Client: My target is a FimD/PapC C-terminal domain-containing protein from Acinetobacter baumannii, possibly just one domain of it: MPTKNAVVKVKFDVVNGQNILASLKTADQQPLTLGAVIYNADKKNIGLVGLDGSAYITGAKPQETLVAKWGDDASEQCHFTLPALQPVNNGYAEAELNCVQ

The starting binder is this antibody Fv: VH: QVQLKQSGAELVRPGASVKLSCKASGYTFTGYTINWLKKRPGQGLEWIARINAFNGKIYYNENFKDKATLTAEKSSSNVYMQLSSLTSEDSAVYFCARLPEFYIPSDLFVMDVWGTGTTVTVSS VL: DIVMTQSQKFMSTSGGDRVSITCKTSQNVGKYVAWFQQKPGQSPKLLIYSASNRYTGVSDRFTGSGSGTEFIFTISYAQSEDLADYFCHQTLQRPRTFGAGTKLELK

Predicted structure:
Amino acid sequence: MPTKNAVVKVKFDVVNGQNILASLKTADQQPLTLGAVIYNADKKNIGLVGLDGSAYITGAKPQETLVAKWGDDASEQCHFTLPALQPVNNGYAEAELNCVQ
Amino acid sequence: QVQLKQSGAELVRPGASVKLSCKASGYTFTGYTINWLKKRPGQGLEWIARINAFNGKIYYNENFKDKATLTAEKSSSNVYMQLSSLTSEDSAVYFCARLPEFYIPSDLFVMDVWGTGTTVTVSS
Amino acid sequence: DIVMTQSQKFMSTSGGDRVSITCKTSQNVGKYVAWFQQKPGQSPKLLIYSASNRYTGVSDRFTGSGSGTEFIFTISYAQSEDLADYFCHQTLQRPRTFGAGTKLELK
């Protein structure tokens, strides 16, 4: 059973790193390209786009802007901003997000 | 201070090769690609190729794939372009320019810093 | 290849006048257009990026506008220091392409 101090500490630690199952789509509502890599602001790989635009993103900060990248040109990258999300039953958040260029 | 320093002018004979250099300083070298461009008088710039300084991946303009070869040396923050089988059509000023690797909407995504250019003159 | 067309090869100024240069693209490039200034013997200098954003330190006399396939670069009152070549560039995709340039000259 958590104490007052433990509850505050646990709540803060959960907010620092989110795991997200995302459905990523382009502006024309097509699934994002299979194999696109998701990077955080530190250029660290935190996810990979699989089938139908799905990606499991680990250790993201709330409201962080992430980059999905499948090449170096502007037409081969897009970005999306995470909303503030809460985990669901299996310990991760779910979101449908538009990746914009 | 962010800089791209290019090697000096080259006077070369037809059929020879030349290796041009571009040294980056004042910024994180691996966060950018280096692009090479050709400028002849009265003509627009032509993009030759680019190298990703982080992973070494190269893309060539199809028109230059048999003319130019790019290499990089991370330890010295240098990029090189070798031009082969030189003809008078290769006489030009050659520029290097950096482009960020990542597109983020609040940041620049454009060739903001250019080298000073290297003049190559091919004469018989 | 995305063709960047500057129909005006030369433009003349008497100083203090408004100068506008048009760049048309062969396909939609969104706002992925930049404008450069180049003086003889110098490297290109970035003035405008993302069609309308001034680069750091660029005078507010320089403006850009447009999207899609047509872009306009304007000098609100031309100075002698503005005598140069001006060219557009699309930043959307490979191969990276440029306008042929417009040379601003003194009348």
């Amino acid at each position: 059973m958590p104490t007052k101090n433990a509850v505050v500490k646990v709540k803060f630690d959960v907010v620092n790193g989110q795991n997200i199952l995302a459905s990523l789509k382009t502006a024309d509502q097509q699934p994002l390209t299979l194999g696109a890599v998701i990077y955080n602001a530190d250029k660290k790989n935190i996810g990979l786009v699989g089938l139908d635009g799905s990606a499991y993103i680990t250790g993201a900060k709330p409201q962080e802007t992430l980059v999905a990248k499948w090449g170096d040109d502007a037409s081969e990258q897009c970005h999306f901003t995470l909303p503030a999300l809460q985990p669901v039953n299996n310990g991760y958040a779910e979101a449908e997000l538009n990746c914009v260029q | 201070q962010v800089q791209l320093k290019q090697s000096g002018a080259e006077l070369v004979r037809p059929g020879a090769s030349v290796k041009l250099s571009c040294k980056a300083s004042g910024y994180t070298f691996t966060g950018y690609t280096i692009n090479w461009l050709k400028k002849r008088p009265g003509q627009g710039l032509e993009w030759i190729a680019r190298i990703n300084a982080f992973n070494g991946k190269i893309y060539y303009n199809e028109n230059f794939k048999d003319k130019a070869t790019l290499t990089a040396e991370k330890s010295s923050s240098n990029v090189y372009m070798q031009l082969s089988s030189l003809t008078s059509e290769d006489s030009a000023v050659y520029f290097c320019a950096r482009l960020p690797e990542f597109y983020i909407p609040s940041d620049l995504f454009v060739m903001d810093v250019w080298g000073t250019g290297t003049t190559v003159t091919v004469s018989s | 290849d995305i063709v960047m067309t500057q129909s005006q090869k030369f433009m003349s100024t008497s100083g203090g006048d408004r100068v506008s240069i048009t760049c048309k693209t062969s396909q939609n490039v969104g706002k992925y257009v930049a404008w450069f200034q180049q003086k003889p013997g110098q490297s290109p200098k970035l003035l405008i990026y993302s069609a309308s954003n001034r680069y750091t330190g660029v005078s507010d006399r320089f403006t850009g506008s447009g999207s899609g396939t047509e872009f306009i670069f304007t000098i609100s009152y031309a100075q002698s220091e503005d005598l140069a070549d001006y060219f557009c560039h699309q930043t959307l995709q490979r191969p990276r392409t440029f306008g042929a340039g417009t040379k601003l000259e003194l009348k």

How does it sit?

Consultant: Every structure and outcome here is a computer prediction, with no binding measurements behind it. Numbering is sequential along each chain.

The antibody covers the target's loop from Asp72 to Glu76. Heavy-chain Arg50 forms a salt bridge with Asp72, light-chain Arg94 with Asp73 and Glu76, and light-chain Arg96 with Asp73. Light-chain Leu92 hydrogen-bonds through its backbone to the target's Ala74 and Ser75. Heavy-chain CDR-H3 reaches the neighbouring strands, where its Glu101 pairs with the target's Lys69 while lying near the like-charged Asp72.

Client: Heavy-chain Phe102, in CDR-H3, rests against the target's Tyr39, Lys43 and Lys69. What happens to binding with Phe102Ala?

Consultant: Predicted binding increases greatly, and the pose shifts. Ala102 lies against the target's Lys69, Trp70 and Gly71, and its backbone hydrogen-bonds to Tyr39 and Asp72. Heavy-chain Arg50 gains a salt bridge with Asp73, while Glu101 loses its bridge to Lys69. Removing the ring probably lets the loop settle closer to the strands. This mutant becomes the running best.

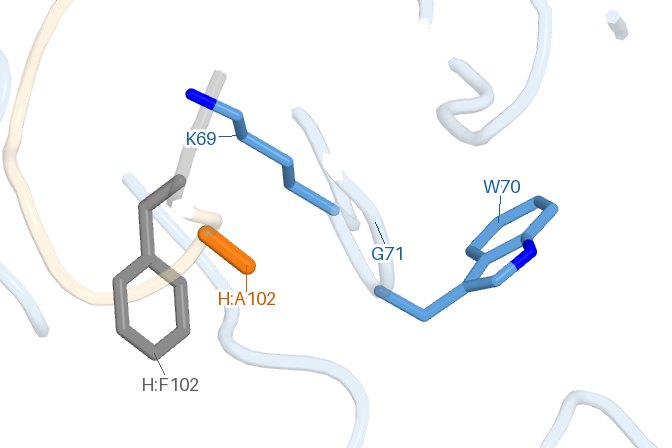
Heavy-chain Phe102Ala by the target's Lys69, Trp70 and Gly71, with the old side chain gray, the new one orange and target residues blue. Here and below, any dashes link polar atoms that lie close in one sampled model; the text counts only contacts that most of the models share.

Client: In that pose, heavy-chain Asp107 forms a salt bridge with the target's Lys43. Tell me plainly whether Asp107Asn helps or harms.

Consultant: It harms predicted binding badly, and no reliable pose emerges. Asparagine is similar in size but neutral, so the lost charge pairing is a likely cause.

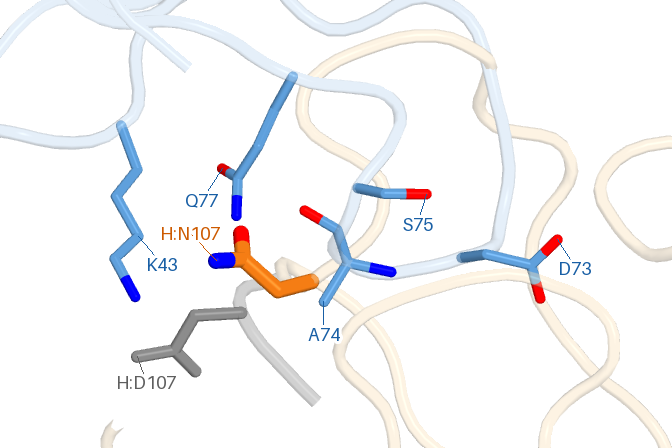
Heavy-chain Asp107Asn with the target's Lys43, Asp73, Ala74, Ser75 and Gln77.

Client: Heavy-chain Ala102 sits against the target's Lys69 to Gly71, and heavy-chain Phe109 covers Lys69, Asp72 to Ala74, and Gln77. True or false: Ala102Tyr with Phe109Tyr would cost binding.

Consultant: True, much predicted binding is lost, and the placement becomes uncertain. A ring at 102 plausibly brings back the crowding, though the added hydroxyl at 109 could also contribute.

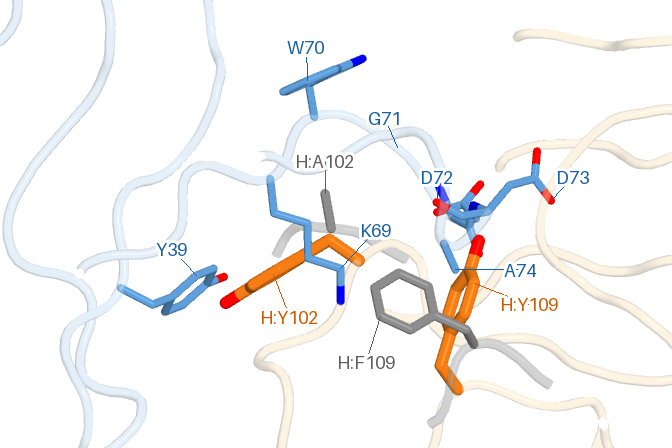
Heavy-chain Ala102Tyr and Phe109Tyr with the target's Tyr39 and Lys69 to Ala74.

Client: Heavy-chain Leu99, early in CDR-H3, leans on the target's Asp72. Does Leu99Gln give better affinity than the running best?

Consultant: No, predicted affinity is poorer. Gln99 only grazes Asp72, and the pose moves. Heavy-chain Tyr103 picks up the target's Tyr39, Lys43 and Lys69, but Ala102 lets go of Tyr39, Trp70 and Gly71. Leucine's branched, nonpolar shape may help brace the loop.

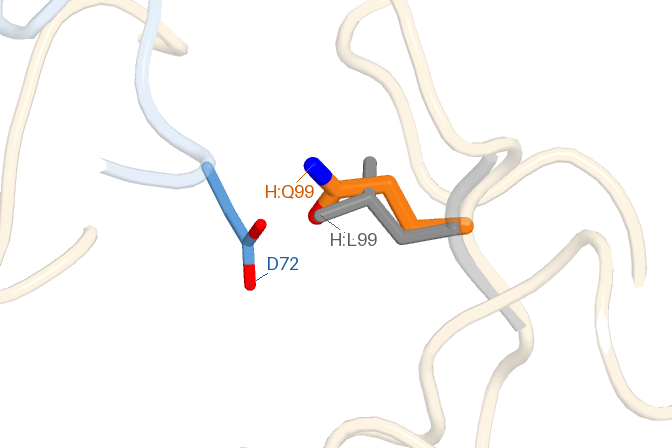
Heavy-chain Leu99Gln beside the target's Asp72.

Client: Light-chain Arg94, in CDR-L3, pairs with the target's Asp73 and Glu76. Can you tell me whether Arg94Ala damages the interface?

Consultant: Yes, binding is expected to suffer severely, with no dependable pose. Alanine has neither the reach nor the charge to serve those two carboxylates, which probably explains it.

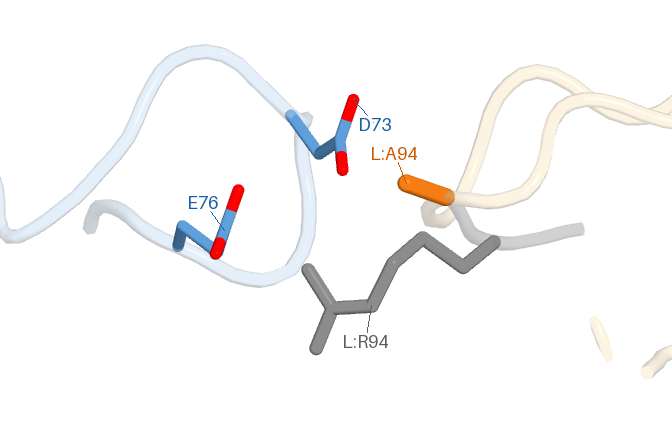
Light-chain Arg94Ala near the target's Asp73 and Glu76.

Client: Light-chain Tyr32, in CDR-L1, touches the target's Ala74 and hydrogen-bonds to Gln77. What happens if Tyr32His accompanies Arg94Phe, at that same salt-bridging light-chain position?

Consultant: Predicted binding falls steeply, and the complex is poorly defined. Phenylalanine offers bulk without charge, and histidine may be too short to reach Gln77. Their shares of the loss can't be separated.

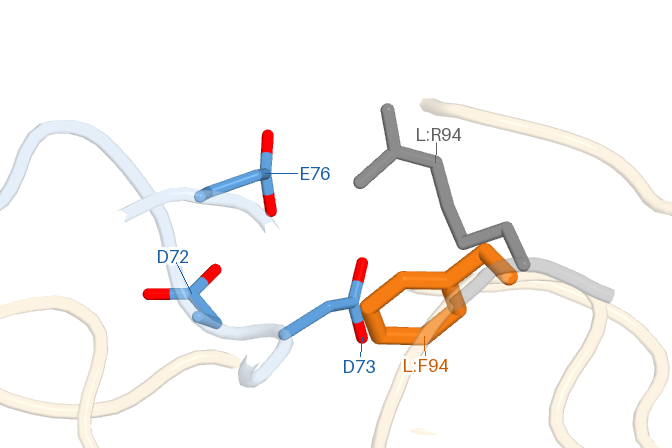
Light-chain Arg94Phe with the target's Asp72, Asp73 and Glu76.

Client: Heavy-chain Arg50, in CDR-H2, bridges the target's Asp72 and Asp73, while light-chain Leu92 holds Ala74 and Ser75. Do Arg50Gly and Leu92Ile together help or harm?

Consultant: They harm predicted binding greatly. Gly50 makes no lasting contact, and Ile92 keeps Ser75 but loses Ala74. Heavy-chain Ala102 and light-chain Arg96 also lose hydrogen bonds to the target's Asp72. I suspect the missing salt bridges, but neither change is isolated.

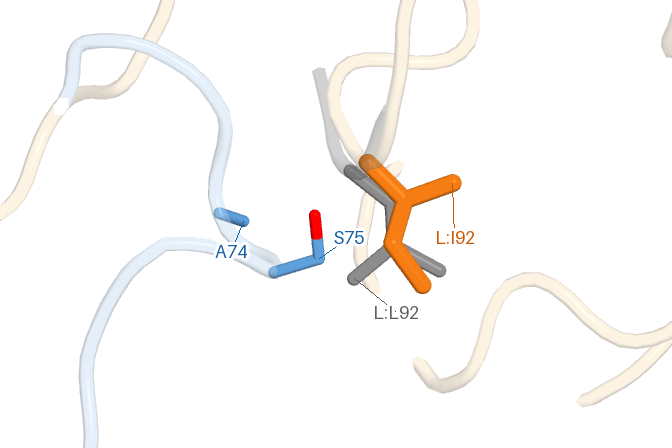
Light-chain Leu92Ile beside the target's Ala74 and Ser75.

Client: Heavy-chain Tyr103 lies against the target's Val37, on a strand. True or false: Tyr103Trp would cost binding.

Consultant: True, the predicted loss is large, and no trustworthy pose remains. Both residues are aromatic, so the wider double ring may simply fit poorly there.

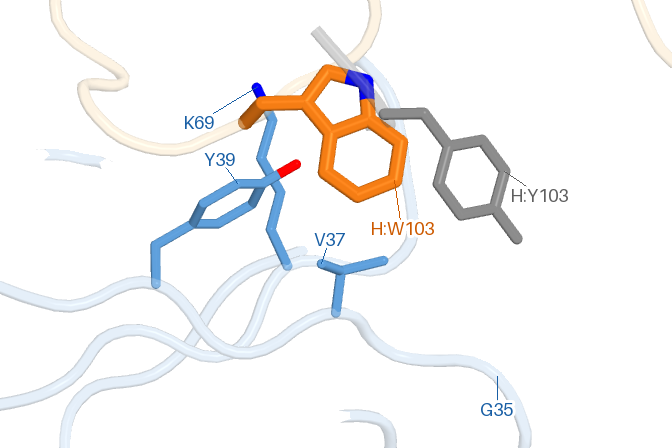
Heavy-chain Tyr103Trp with the target's Gly35, Val37, Tyr39 and Lys69.

Client: Heavy-chain Ser106 hydrogen-bonds through its backbone to the target's Lys69, and heavy-chain Leu99 contacts Asp72. Does Leu99Phe with Ser106Thr improve affinity?

Consultant: No, computed affinity is far poorer, and the binder finds no clear placement. Both changes add bulk within CDR-H3, and threonine branches next to the backbone, so either could distort the loop.

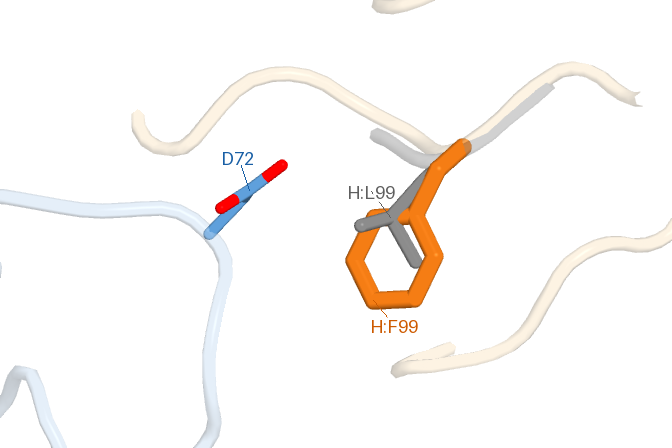
Heavy-chain Leu99Phe near the target's Asp72.

Client: Back to heavy-chain Ala102, against the target's Lys69 to Gly71, and heavy-chain Phe109, spanning Lys69 and the acidic loop. Does Ala102Tyr with Phe109Lys damage the interface?

Consultant: Yes, predicted binding suffers heavily, leaving the pose in doubt. Lysine might seem suited to the aspartates, but it gives up a broad packing surface and comes near Lys69. Tyrosine at 102 could also account for the loss.

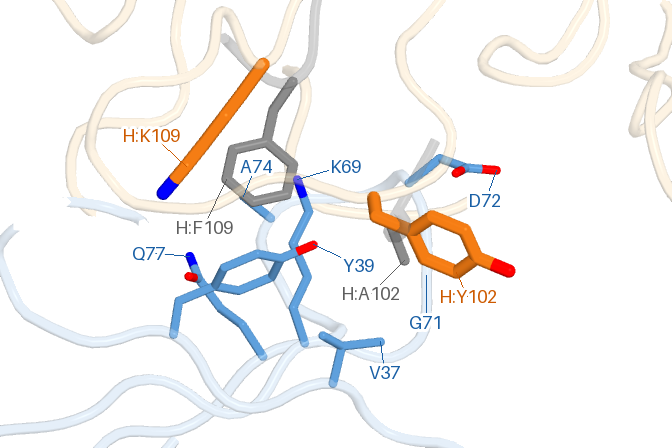
Heavy-chain Ala102Tyr and Phe109Lys with the target's Val37, Tyr39, Lys69, Gly71, Asp72, Ala74 and Gln77.

Client: Take heavy-chain Ser106 alone, with its backbone bond to the target's Lys69. What does Ser106Glu do?

Consultant: Modelled binding decreases sharply. Glu106 has no stable contact, let alone a salt bridge with Lys69. Heavy-chain Ala102 also loses the target's Trp70, and Pro105 loses Lys43, suggesting a disturbed loop.

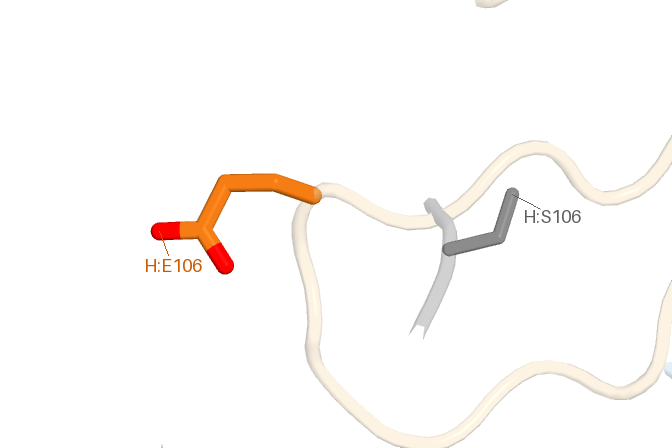
Heavy-chain Ser106Glu, with no target residue close enough to draw.

Client: And the shorter acid in place of that Lys69-bonding serine: does heavy-chain Ser106Asp help or harm?

Consultant: It harms predicted binding severely. Asp106 holds nothing consistently, the pose shifts, and heavy-chain Ala102 loses the target's Tyr39, Trp70 and Gly71. Serine's small, neutral side chain may be what lets the backbone approach Lys69.

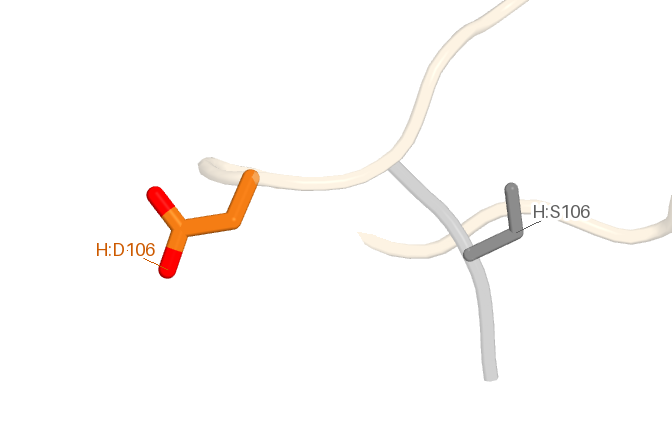
Heavy-chain Ser106Asp, with no target residue within drawing range.

Client: Heavy-chain Asp107 pairs with the target's Lys43, and light-chain Arg94 with Asp73 and Glu76. True or false: Asp107Glu with Arg94Val would cost binding.

Consultant: True, predicted binding drops a long way, without a convincing pose. Valine, like alanine and phenylalanine, can't form those salt bridges. This pair leaves glutamate's own effect open.

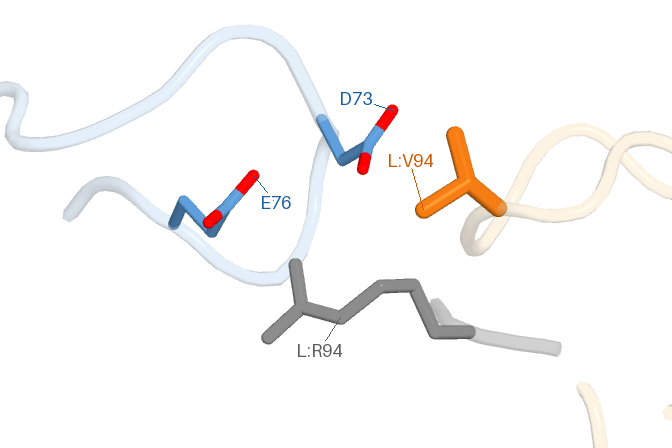
Light-chain Arg94Val near the target's Asp73 and Glu76.

Client: Light-chain Arg96 bonds to the target's Asp72 backbone and pairs with Asp73; light-chain Tyr32 meets Ala74 and Gln77. Do Tyr32Ile and Arg96Ile give better affinity?

Consultant: No, expected affinity is much poorer, and the arrangement is unresolved. Isoleucine side chains can't make hydrogen bonds or salt bridges, so either change could leave polar target groups without partners.

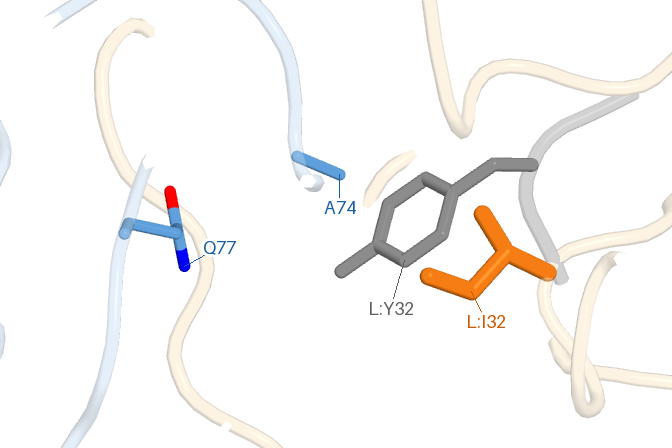
Light-chain Tyr32Ile beside the target's Ala74 and Gln77.

Client: What about heavy-chain Asp107Glu by itself, where aspartate pairs with the target's Lys43? Does it damage the interface?

Consultant: Yes, binding is predicted to suffer greatly, again with no reliable pose. Glutamate keeps the charge but adds a carbon. Taken with the asparagine mutant, this suggests the position needs both negative charge and aspartate's short reach.

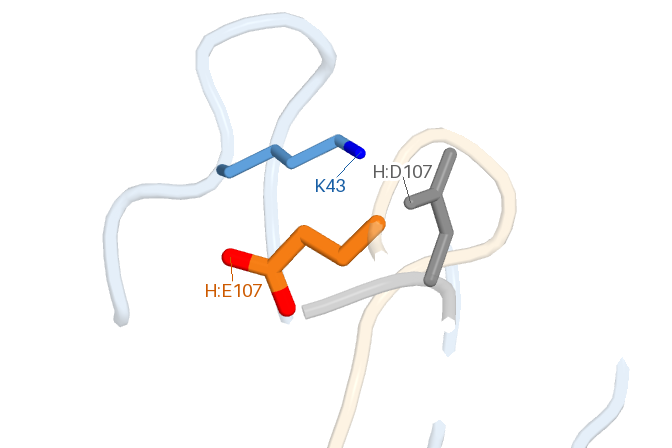
Heavy-chain Asp107Glu near the target's Lys43.

Client: Heavy-chain Arg50 holds the target's Asp72 and Asp73, and light-chain Leu92 holds Ala74 and Ser75. What happens with Arg50Thr and Leu92Phe?

Consultant: Predicted binding decreases greatly. Phe92 keeps leucine's contacts, but Thr50 makes no persistent ones. In a shifted pose, heavy-chain Asn52 and Tyr59 reach the target's Asp72, while Ala102 loses Tyr39, Trp70 and Gly71. The absent arginine is again my suspect, though it isn't isolated.

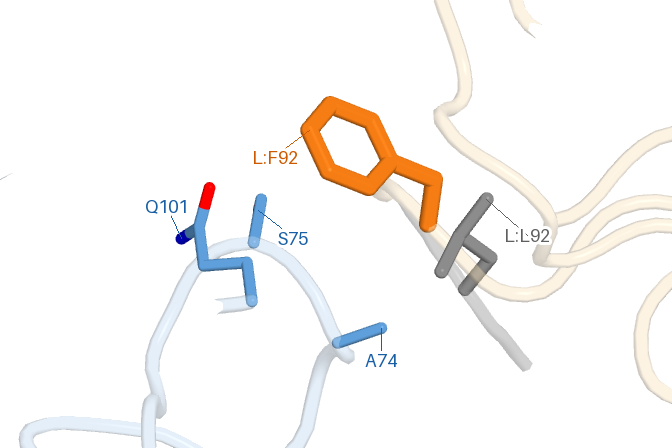
Light-chain Leu92Phe with the target's Ala74, Ser75 and Gln101.

Client: Heavy-chain Pro105 rests on the target's Tyr39 and Lys43, and heavy-chain Leu99 on Asp72. Does Leu99Met with Pro105Val help or harm?

Consultant: It harms computed binding considerably, and no firm pose appears. Both replacements are nonpolar, so shape may be the issue: valine lacks proline's backbone constraint, and methionine is more flexible than leucine.

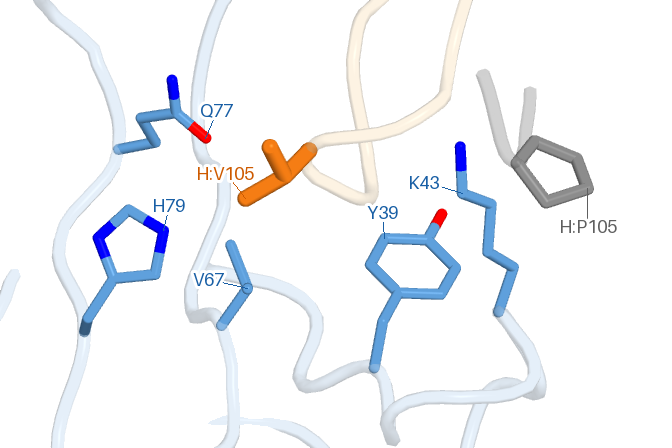
Heavy-chain Pro105Val with the target's Tyr39, Lys43, Val67, Gln77 and His79.

Client: Heavy-chain Glu101 sits near the target's like-charged Asp72, and heavy-chain Leu108 has no regular target contact. True or false: Glu101Thr with Leu108Asp would cost binding.

Consultant: False; it gains predicted binding. Thr101 just brushes the target's Lys69 and Asp72, Asp108 makes no lasting contact, and heavy-chain Ala102 loses Gly71 and its bond to Asp72. Relief of charge repulsion is plausible, since Glu101 no longer has its salt bridge in the running best. The contacts explain no role for Asp108, and neither change can take sole credit. Both are carried forward.

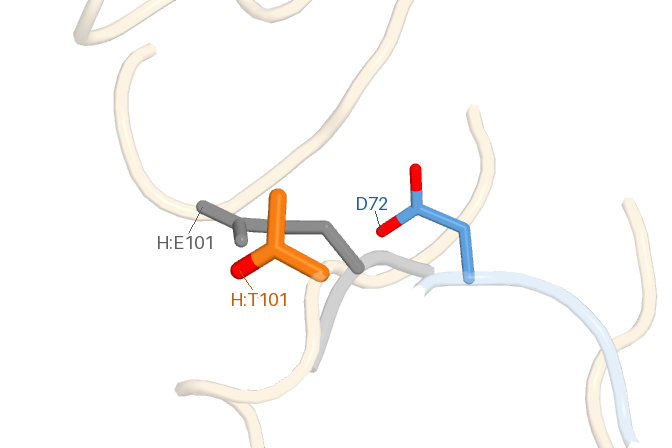
Heavy-chain Glu101Thr beside the target's Asp72.

Client: Which design is best overall?

Consultant: That last mutant, carrying heavy-chain Glu101Thr, Phe102Ala and Leu108Asp. Its predicted binding is far better than the starting design's, and its interface is modelled with confidence.

Its sequence is: VH: QVQLKQSGAELVRPGASVKLSCKASGYTFTGYTINWLKKRPGQGLEWIARINAFNGKIYYNENFKDKATLTAEKSSSNVYMQLSSLTSEDSAVYFCARLPTAYIPSDDFVMDVWGTGTTVTVSS VL: DIVMTQSQKFMSTSGGDRVSITCKTSQNVGKYVAWFQQKPGQSPKLLIYSASNRYTGVSDRFTGSGSGTEFIFTISYAQSEDLADYFCHQTLQRPRTFGAGTKLELK

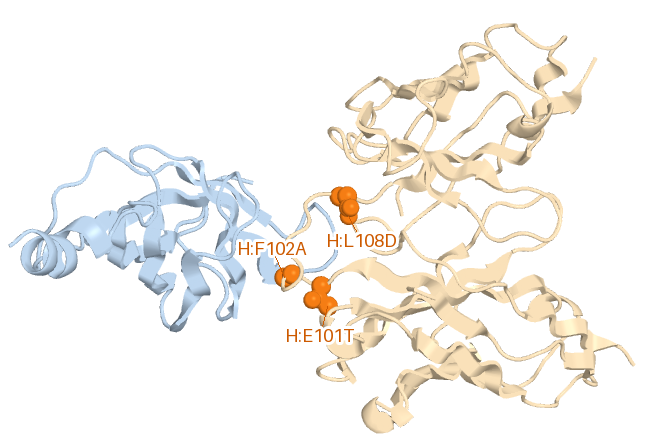
The whole final complex, with the target pale blue, the binder pale orange and side chains that differ from the start as orange spheres.

Client: So what does this target want from a binder?

Consultant: The predictions favor positive charge around its Asp72, Asp73 and Glu76, supplied by heavy-chain Arg50 and light-chain Arg94 and Arg96. Only Arg94 is tested alone. Light-chain Thr91 and Leu92 add backbone bonds along the target's Ala74 and Ser75, and Tyr32 supplies a hydrogen bond to Gln77.

Against the strands, they favor a close-fitting heavy-chain CDR-H3: small residues at 102 and 106, whose backbones bond to the target's Tyr39 and Lys69, and aspartate at 107 for Lys43. Leu99, Tyr103, Pro105 and Phe109 provide the packing, though the last two are changed only in pairs. Neutral threonine at 101, alongside aspartate at 108, is also favored.

They argue against removing the arginines, putting a ring at heavy-chain 102 or an acid at 106, and probably against an unpaired acid near the target's Asp72. Even conservative changes, such as heavy-chain Asp107Glu or Tyr103Trp, are predicted to cost a great deal of binding.